The target is 5-carboxymethyl-2-hydroxymuconate isomerase from Pseudoalteromonas.

Target sequence: MSEMHLLDVLHEAAASTQLFDPTTIKSRAMAFKHFKLGNNKCGFVHVQAHIIEGRTVEQKQYLSDTLLQQLETHLPGHYQLSIHIYDLMPQIYRKN

Starting nanobody, numbered sequentially along the chain: EVQLVESGGGLVQAGGSLRLSCVASGIISSNSLMAWYRQPPGNERDWVATIIKKYIIYADSVKGRFTVSRDNAKNTLYLQMNSLEPEDTATYYCWDLANRIWGQGTLVTVSS

Structure prediction before any mutation:
């Protein structure tokens, strides 16, 4: 699985949740050359989703479960997978 | 290759009910996101409902009238439509996120 294909899959999964205007979603990936895990898995993928605050905990759980399911579908089962949702404060968020 | 085929559409009187089926011809994960959309004549395709794992969410216009369910043994997604109204007239499509595929659609016409 290429990083670009995985990124495309996660991008579409986020859009499919109906929580966002799809035109506002921005996705990127970074691979780390050096890492260490406390278990015997061969690697890990961690997804951080930064969203404007105001969604409920249930909506955030729905988002994180949707993203995790897509990772599980498209990645080998020997990767450690995790998702975390972060609220952005609108008072200090700026974009063009 | 996975294909989705919708069925169960037809002509129904306002206030009536229909059940749509979406049958997958390949393996669909029971945990994968699937959705129903509809396209009214001459209009854009609108989201209707989504199911993933235990989560089921509905568009406001159909809450309380439509119910999504899934039969994993039959590889089938259902849309139960009750209390149908003329504005529900549309071609209904199912969609599978994992394979990023659409069905061919099934036409629902609700007459006054």
């Amino acid at each position: 699985m290429s990083e670009m294909h995985l990124l495309d899959v996660l991008h579409e999964a986020a859009a499919s949740t109906q929580l966002f205007d799809p035109t506002t979603i921005k996705s990127r990936a970074m691979a780390f050359k050096h890492f260490k895990l406390g278990n015997n898995k061969c690697g890990f993928v961690h997804v951080q989703a930064h969203i404007i605050e105001g969604r409920t905990v249930e909506q955030k759980q729905y988002l994180s479960d949707t993203l995790l399911q897509q990772l599980e579908t498209h990645l080998p089962g020997h990767y450690q997978l995790s998702i975390h949702i972060y609220d952005l404060m609108p008072q200090i968020y700026r974009k063009n | 290759e996975v294909q989705l085929v919708e069925s169960g559409g037809g002509l129904v009187q306002a206030g009536g009910s229909l059940r749509l089926s979406c049958v997958a011809s390949g393996i669909i994960s029971s945990n994968s996101l699937m959705a129903w959309y509809r396209q009214p004549p001459g209009n854009e395709r609108d989201w209707v409902a989504t199911i993933i794992k235990k989560y089921i969410i509905y568009a406001d216009s159909v809450k309380g009238r439509f119910t999504v369910s899934r039969d994993n043994a039959k590889n089938t997604l259902y849309l139960q439509m009750n209390s149908l109204e003329p504005e529900d007239t549309a071609t209904y499509y199912c969609w599978d996120l994992a394979n990023r595929i659409w069905g061919q659609g099934t036409l629902v016409t609700v007459s006054s």

All structures and binding outcomes here are computer predictions, and none has been measured.

Carrying L33→E/Y55→Q/L97→F, the nanobody is probably a far weaker binder than the starting design. In the starting design, L33 in CDR1 rests against target S16, while L97 in CDR3 fits among target E12, A13, S16 and Q70. Y55 in CDR2 lies along target Q61, Y62 and D65, hydrogen bonding to D65. The variant has no reliable pose. Burying a charge, removing an aromatic ring and crowding the leucine site could each contribute.

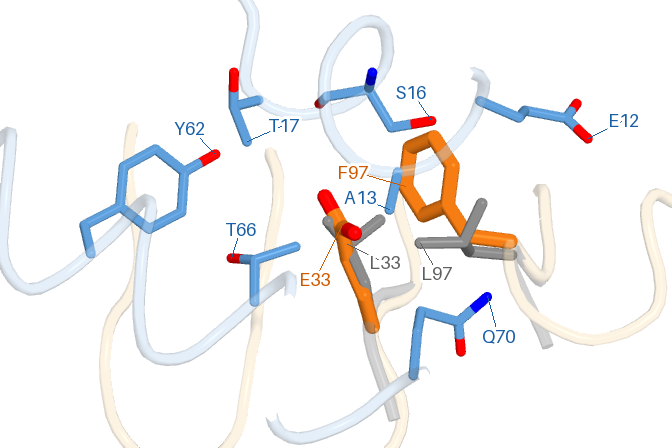
L97→F and L33→E near target E12, S16 and Q70, with old side chains gray, new ones orange and target residues blue. Here and below, any dashes link polar atoms that lie close in one sampled model; the text goes by what most predictions agree on, which may be fewer bonds.

The N31→L/L97→G/A98→L variant is thought to leave the binder much less able to bind the target. In the running best, still the starting design, N31 in CDR1 touches target Q69, and A98 in CDR3 only grazes target Q70, T73 and H74. The variant cannot be placed with confidence. Glycine removes the side chain at binder position 97 and loosens the loop, and a leucine next door may be unable to fill the gap.

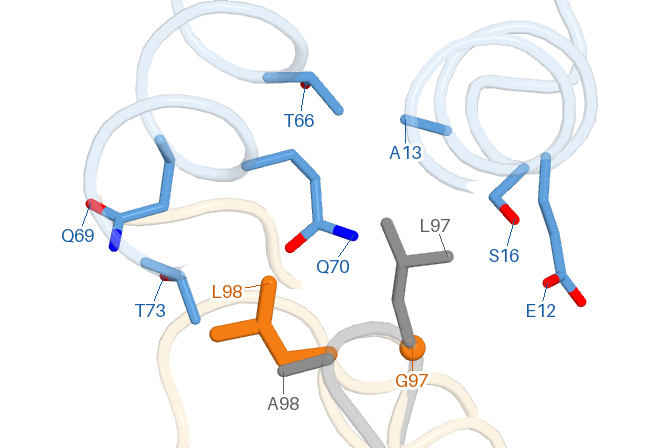
L97→G and A98→L beside target E12, A13, S16, Q70 and T73.

The predicted effect of L33→G/K53→H on binding is strongly detrimental. Binder L33 ordinarily meets target S16, and K53 in CDR2 lies against target D65. With no dependable pose, we can only reason from chemistry: glycine leaves nothing to pack with, and histidine, shorter than lysine and mostly neutral, is a poorer partner for an aspartate.

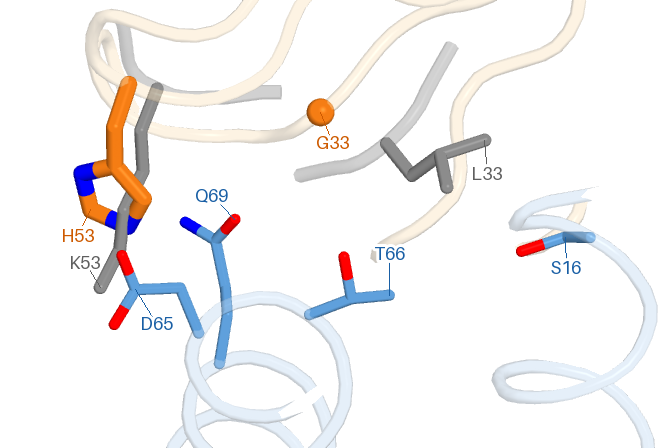
K53→H and L33→G with target S16, D65, T66 and Q69.

Once I52→V/L97→Q is adopted, the binder is expected to hold the target more loosely. V52 in CDR2 keeps the isoleucine's contacts with target Y62, T66 and Q69. Binder Q97 hydrogen bonds to target E12 and S16 but no longer reaches Q70, and binder W95 loses its packing on E12. Hydrogen bonds also appear from binder K53 to the backbone of target D65, and from the binder's A98 backbone to target H74. Polar groups must shed water to form such bonds, so the gains may not repay the lost packing.

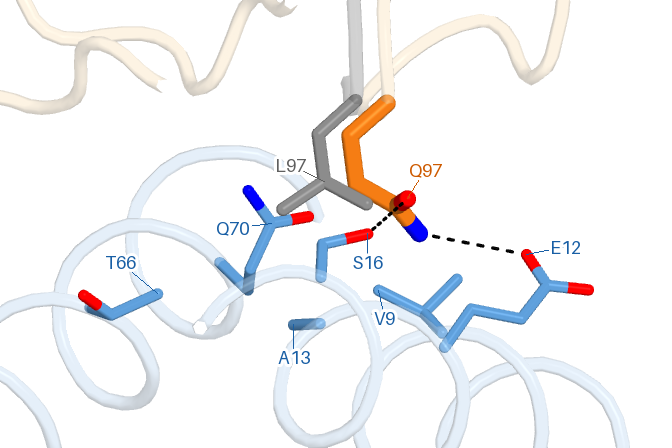
L97→Q among target E12, A13, S16 and Q70.

Where S29→Y/L97→P is made, the binder's predicted affinity climbs. S29 in CDR1 had only brushed target Q69, and Y29 finds no lasting partner. Binder P97 keeps just the contact with target E12. The pose shifts, however: binder S32 now hydrogen bonds to target H74, and binder L33 meets target Q70 through both packing and a backbone hydrogen bond. Binder Y37 loses its bond to target Q18, and W95 its packing on target E12.

The changed side chains' own contacts do not explain the gain, which may come from the new seating of CDR1. This variant becomes the running best.

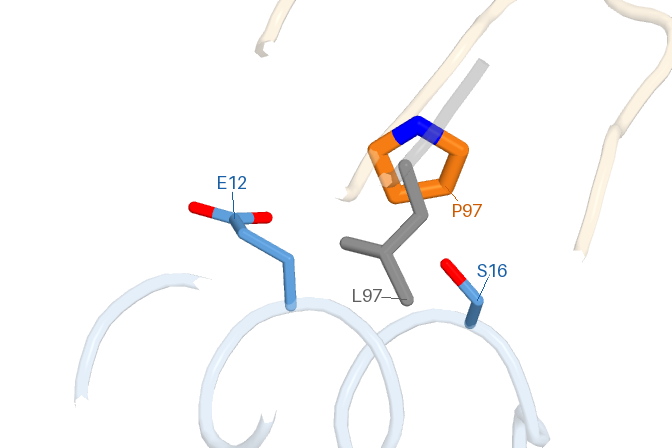
L97→P next to target E12 and S16.

Once I52→F/P97→L is introduced, the modelled binder is neither tighter nor weaker than the running best. Binder F52 adds target D65 and Q69 to the Y62 and T66 that isoleucine touched. Binder L97 regains target A13, S16 and Q70, with a backbone hydrogen bond to Q70. The pose moves again, restoring the Y37 and W95 contacts. In exchange, binder S32 loses its bond to target H74, and L33 loses its hold on target S16 and its backbone bond to Q70. Gains and losses seem to cancel, and the changes are not kept.

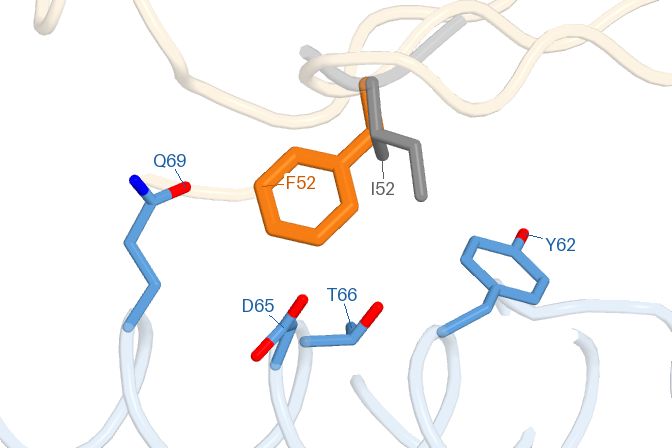
I52→F against target Y62, D65, T66 and Q69.

With T50→Q/Y55→Q/W95→R, the nanobody is probably a much weaker binder than the running best. Before the changes, T50 in CDR2 hydrogen bonds to the backbone of target S16, binder Y55 covers target Y62 and bonds to D65, and W95 in CDR3 lightly touches target E12 and S16. No convincing complex emerges afterward. Replacing a short side chain and two aromatic ones with long, flexible polar ones may remove too much of the surface's shape.

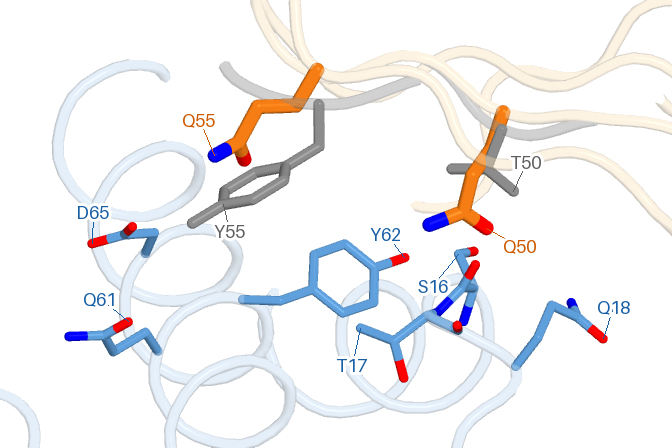
Y55→Q and T50→Q near target S16, Q18, Y62 and D65.

The S32→G/I52→F/P97→L variant is thought to leave the binder better able to bind the target. G32 in CDR1 gives up serine's hydrogen bonds to target Q70 and H74. Binder F52 spreads over target Y62, D65, T66 and Q69, while L97 packs against target A13, S16 and Q70 and bonds to Q70 through its backbone. In the shifted pose, binder L33 trades target S16 and Q70 for Y62. Binder Y29, previously idle, now lies on target Q69 and hydrogen bonds to E72.

I52→F/P97→L without S32→G was neutral, so the glycine makes the difference in this background. Its backbone freedom plausibly lets CDR1 bring Y29 onto the target helix. This is the new running best, carrying S29→Y/S32→G/I52→F, with leucine back at 97.

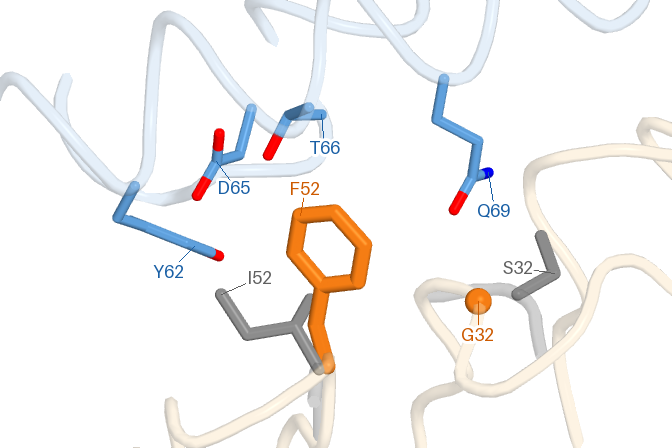
I52→F and S32→G alongside target Y62, D65, T66 and Q69.

The computed effect of Y29→N/F52→T/R100→D on binding is severely unfavorable. Binder Y29 and F52 both present rings to the target helix around Q69, while R100 in CDR3 touches target V9 and forms a salt bridge with E12. The variant has no trustworthy pose. It lacks both rings and puts a negative charge where a positive one faced a glutamate, and any of these could be costly.

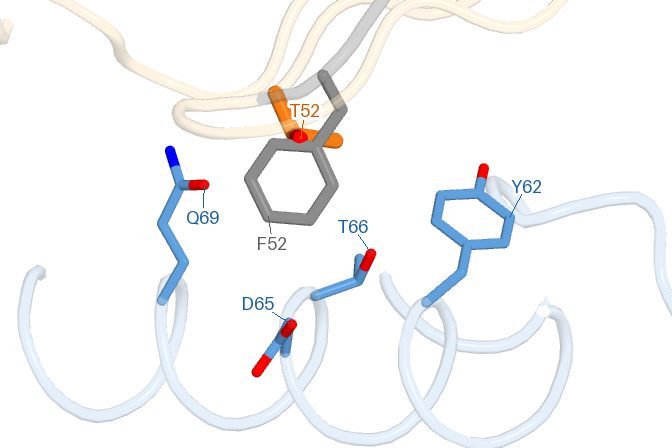
F52→T with target Y62, D65, T66 and Q69.

Once Y29→F/F52→L is adopted, the binder is predicted to bind far more loosely. Binder F29 lacks the hydroxyl that bonded to target E72, and it leaves Q69 to just skim T73. Binder L52 retains target Y62, D65 and T66 but also loses Q69, as does the backbone of binder L33. Added packing from binder L33 on target S16 and L97 on E12 does not compensate. Two conservative changes together strip several contacts from target Q69, which may explain the size of the loss.

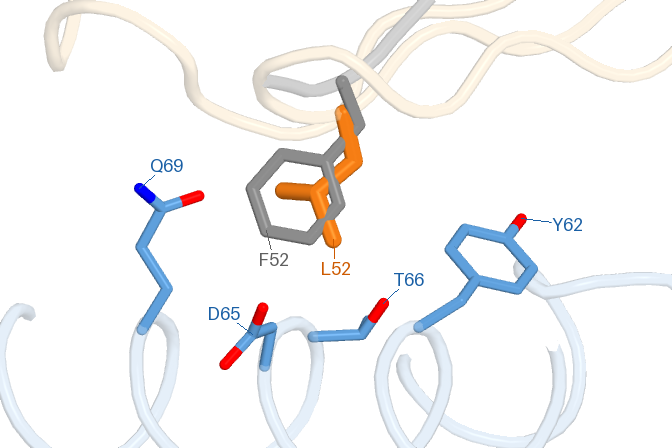
F52→L beside target Y62, D65, T66 and Q69.

Where Y29→D/Y55→N/A98→K is made, the expected affinity falls steeply. In the running best, binder Y29 bonds to target E72, Y55 stretches across target E58, Q61, Y62 and D65, and the backbone of A98 bonds to target H74. The variant's placement is uncertain. Aspartate is a poor match for a glutamate, asparagine cannot cover a tyrosine's area, and lysine adds bulk and charge where the backbone made the contact.

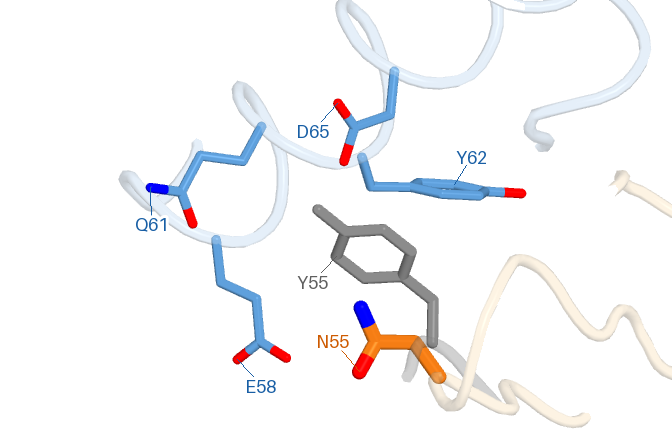
Y55→N near target E58, Q61, Y62 and D65.

Once Y29→D/S30→E/L33→W is introduced, the nanobody becomes a weaker binder in the model. Binder D29 loses target E72 and hardly reaches Q69, and position 30 stays clear of the target with either side chain. Binder W33 exchanges leucine's contacts with target Y62 and Q69 for packing on S16 and T66, plus a hydrogen bond to T66. Binder Y55 gains a bond to the backbone of target Q61, but Y37 loses target Q18 and K53 loses its salt bridge to target D65. There seems to be room for tryptophan, though its own effect cannot be separated from that of the two added acids.

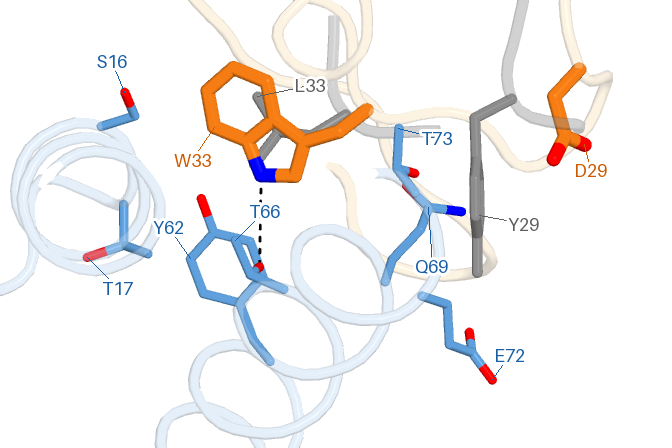
L33→W and Y29→D with target S16, T66, Q69 and E72.

Bearing Y29→F/L97→A, the design is probably a far weaker binder than the running best. Binder F29 holds neither target Q69 nor E72. Binder A97 keeps the backbone hydrogen bond to target Q70 but is too short to pack against A13, S16 and Q70. Binder W95 picks up target S16, while L33 leaves target Y62. Both Y29→F variants lose the grip on Q69 as well as E72, suggesting that the hydroxyl helps hold the ring in place.

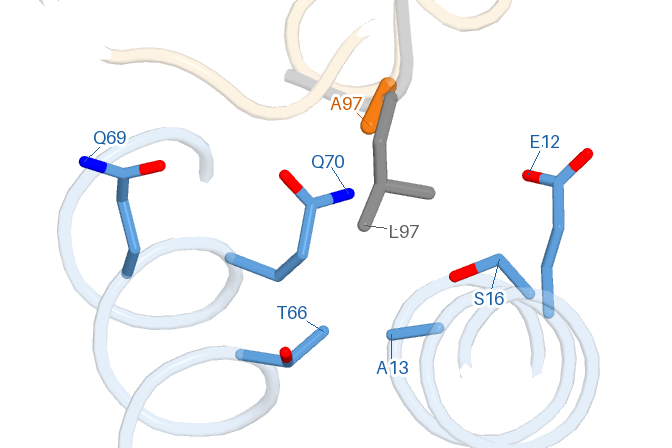
L97→A facing target A13, S16 and Q70.

The Y55→I/L97→T variant is thought to make the binder much less able to bind the target. It removes the ring and hydroxyl that binder Y55 offers to target Y62 and D65, along with the leucine lodged among target A13, S16 and Q70. No credible pose results. Isoleucine cannot hydrogen bond through its side chain, and threonine is shorter and more polar than leucine, so both target helices may lose support at once.

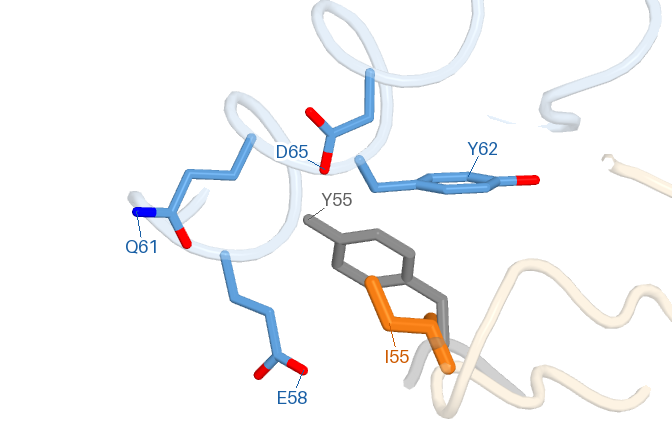
Y55→I beside target E58, Q61, Y62 and D65.

The modelled effect of Y29→W/L97→V/R100→L on binding is heavily detrimental. Binder W29 makes no steady contact in place of tyrosine's. Binder V97 touches target E12 and A13 but loses S16 and Q70. Binder L100 spreads over target H5, D8, V9 and E12, yet cannot form arginine's salt bridge. Binder L33 moves from target Y62 and Q69 to A13, S16 and T66, and Y37 releases target Q18. Touching more residues need not help, especially when a nonpolar side chain lies against acidic ones.

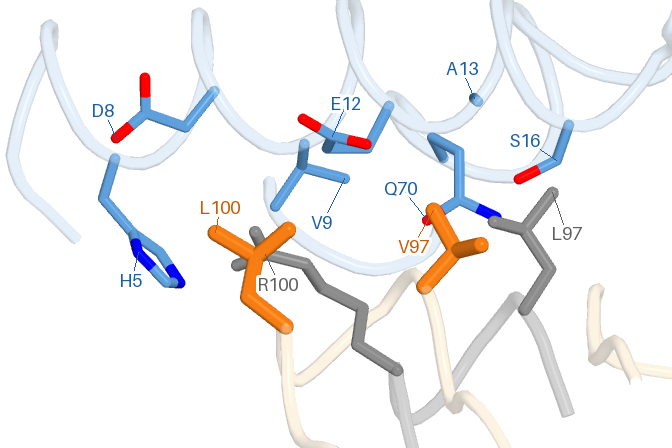
L97→V and R100→L along target H5, D8, V9, E12, A13 and S16.

Once Y29→L/K54→D is adopted, the binder is expected to bind much more loosely. Binder L29 loses target Q69 and E72. K54 in CDR2 had only brushed target Q61, and D54 has no stable contact. Nearby, binder K53 loses packing on target D65 and Y55 on Q61, and the L33 backbone bond to target Q69 disappears. Binder L33 and L97 gain some packing on target S16 and E12. Besides the missing tyrosine, the charge reversal may matter, since CDR2 faces the acidic target residues E58 and D65.

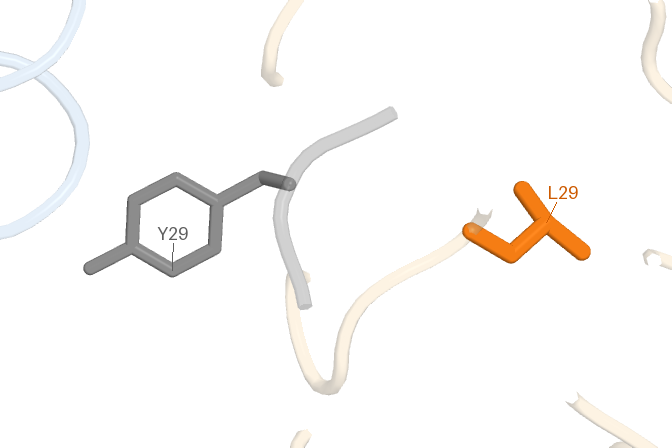
Y29→L on the binder, with no target residue close enough to be drawn.

Where Y29→D/I57→R is made, predicted affinity drops sharply. Binder D29 hydrogen bonds to target Q69 but loses E72. R57 in CDR2 keeps isoleucine's contact with target Y62, adds Q18 and bonds to the backbone of T17 and Q18. Binder W95 also gains a bond to target S16. Against this, binder K53 loses its salt bridge to target D65, and L33 its backbone bond to target Q69. The new bonds apparently cannot replace the weakened hold on the helix carrying D65, Q69 and E72.

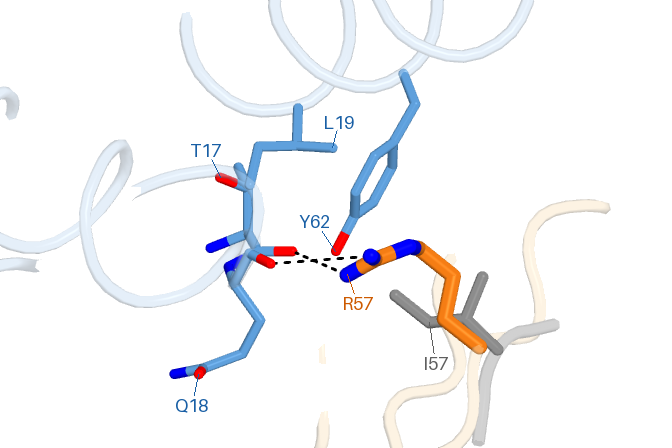
I57→R near target T17, Q18, L19 and Y62.

The best design overall is the one from round eight, which differs from the start by S29→Y/S32→G/I52→F. It has a confidently modelled interface and is predicted to bind far better than the starting nanobody.

Final sequence: EVQLVESGGGLVQAGGSLRLSCVASGIIYSNGLMAWYRQPPGNERDWVATIFKKYIIYADSVKGRFTVSRDNAKNTLYLQMNSLEPEDTATYYCWDLANRIWGQGTLVTVSS

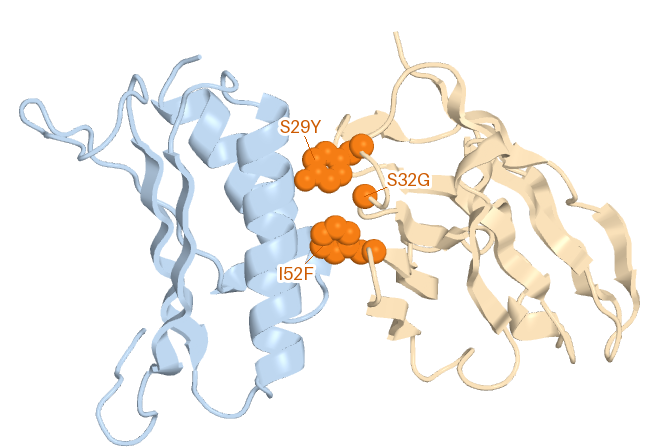
The whole final complex, with the target pale blue, the binder pale orange and the side chains that differ from the start as orange spheres.

The predictions favor a binder that lays aromatic side chains along the target helix from E58 to H74. Binder Y55 covers target E58, Q61, Y62 and D65 and bonds to D65, F52 spans target Y62 to Q69, and Y29 packs on target Q69 and bonds to E72. Glycine at binder position 32 appears to let that last contact form. Binder L33 and I57 add nonpolar contact with target Y62, and backbone hydrogen bonds tie L33 to target Q69 and A98 to target H74.

They also favor leucine at binder position 97, bridging target A13 and S16 on one helix and Q70 on the other, although proline served in a different pose. Positive side chains suit the target's acids, with binder K53 paired to D65 and R100 to E12, where W95 also packs. Framework residues Y37 and W47 hold the target loop at Q18.

The predictions disfavor replacing either tyrosine at binder positions 29 and 55, shrinking F52, putting glycine, alanine, valine or a polar residue at 97, and adding acids or removing positive charge opposite this acidic surface. These changes were always tested in combination, so each warning is an inference from the pattern.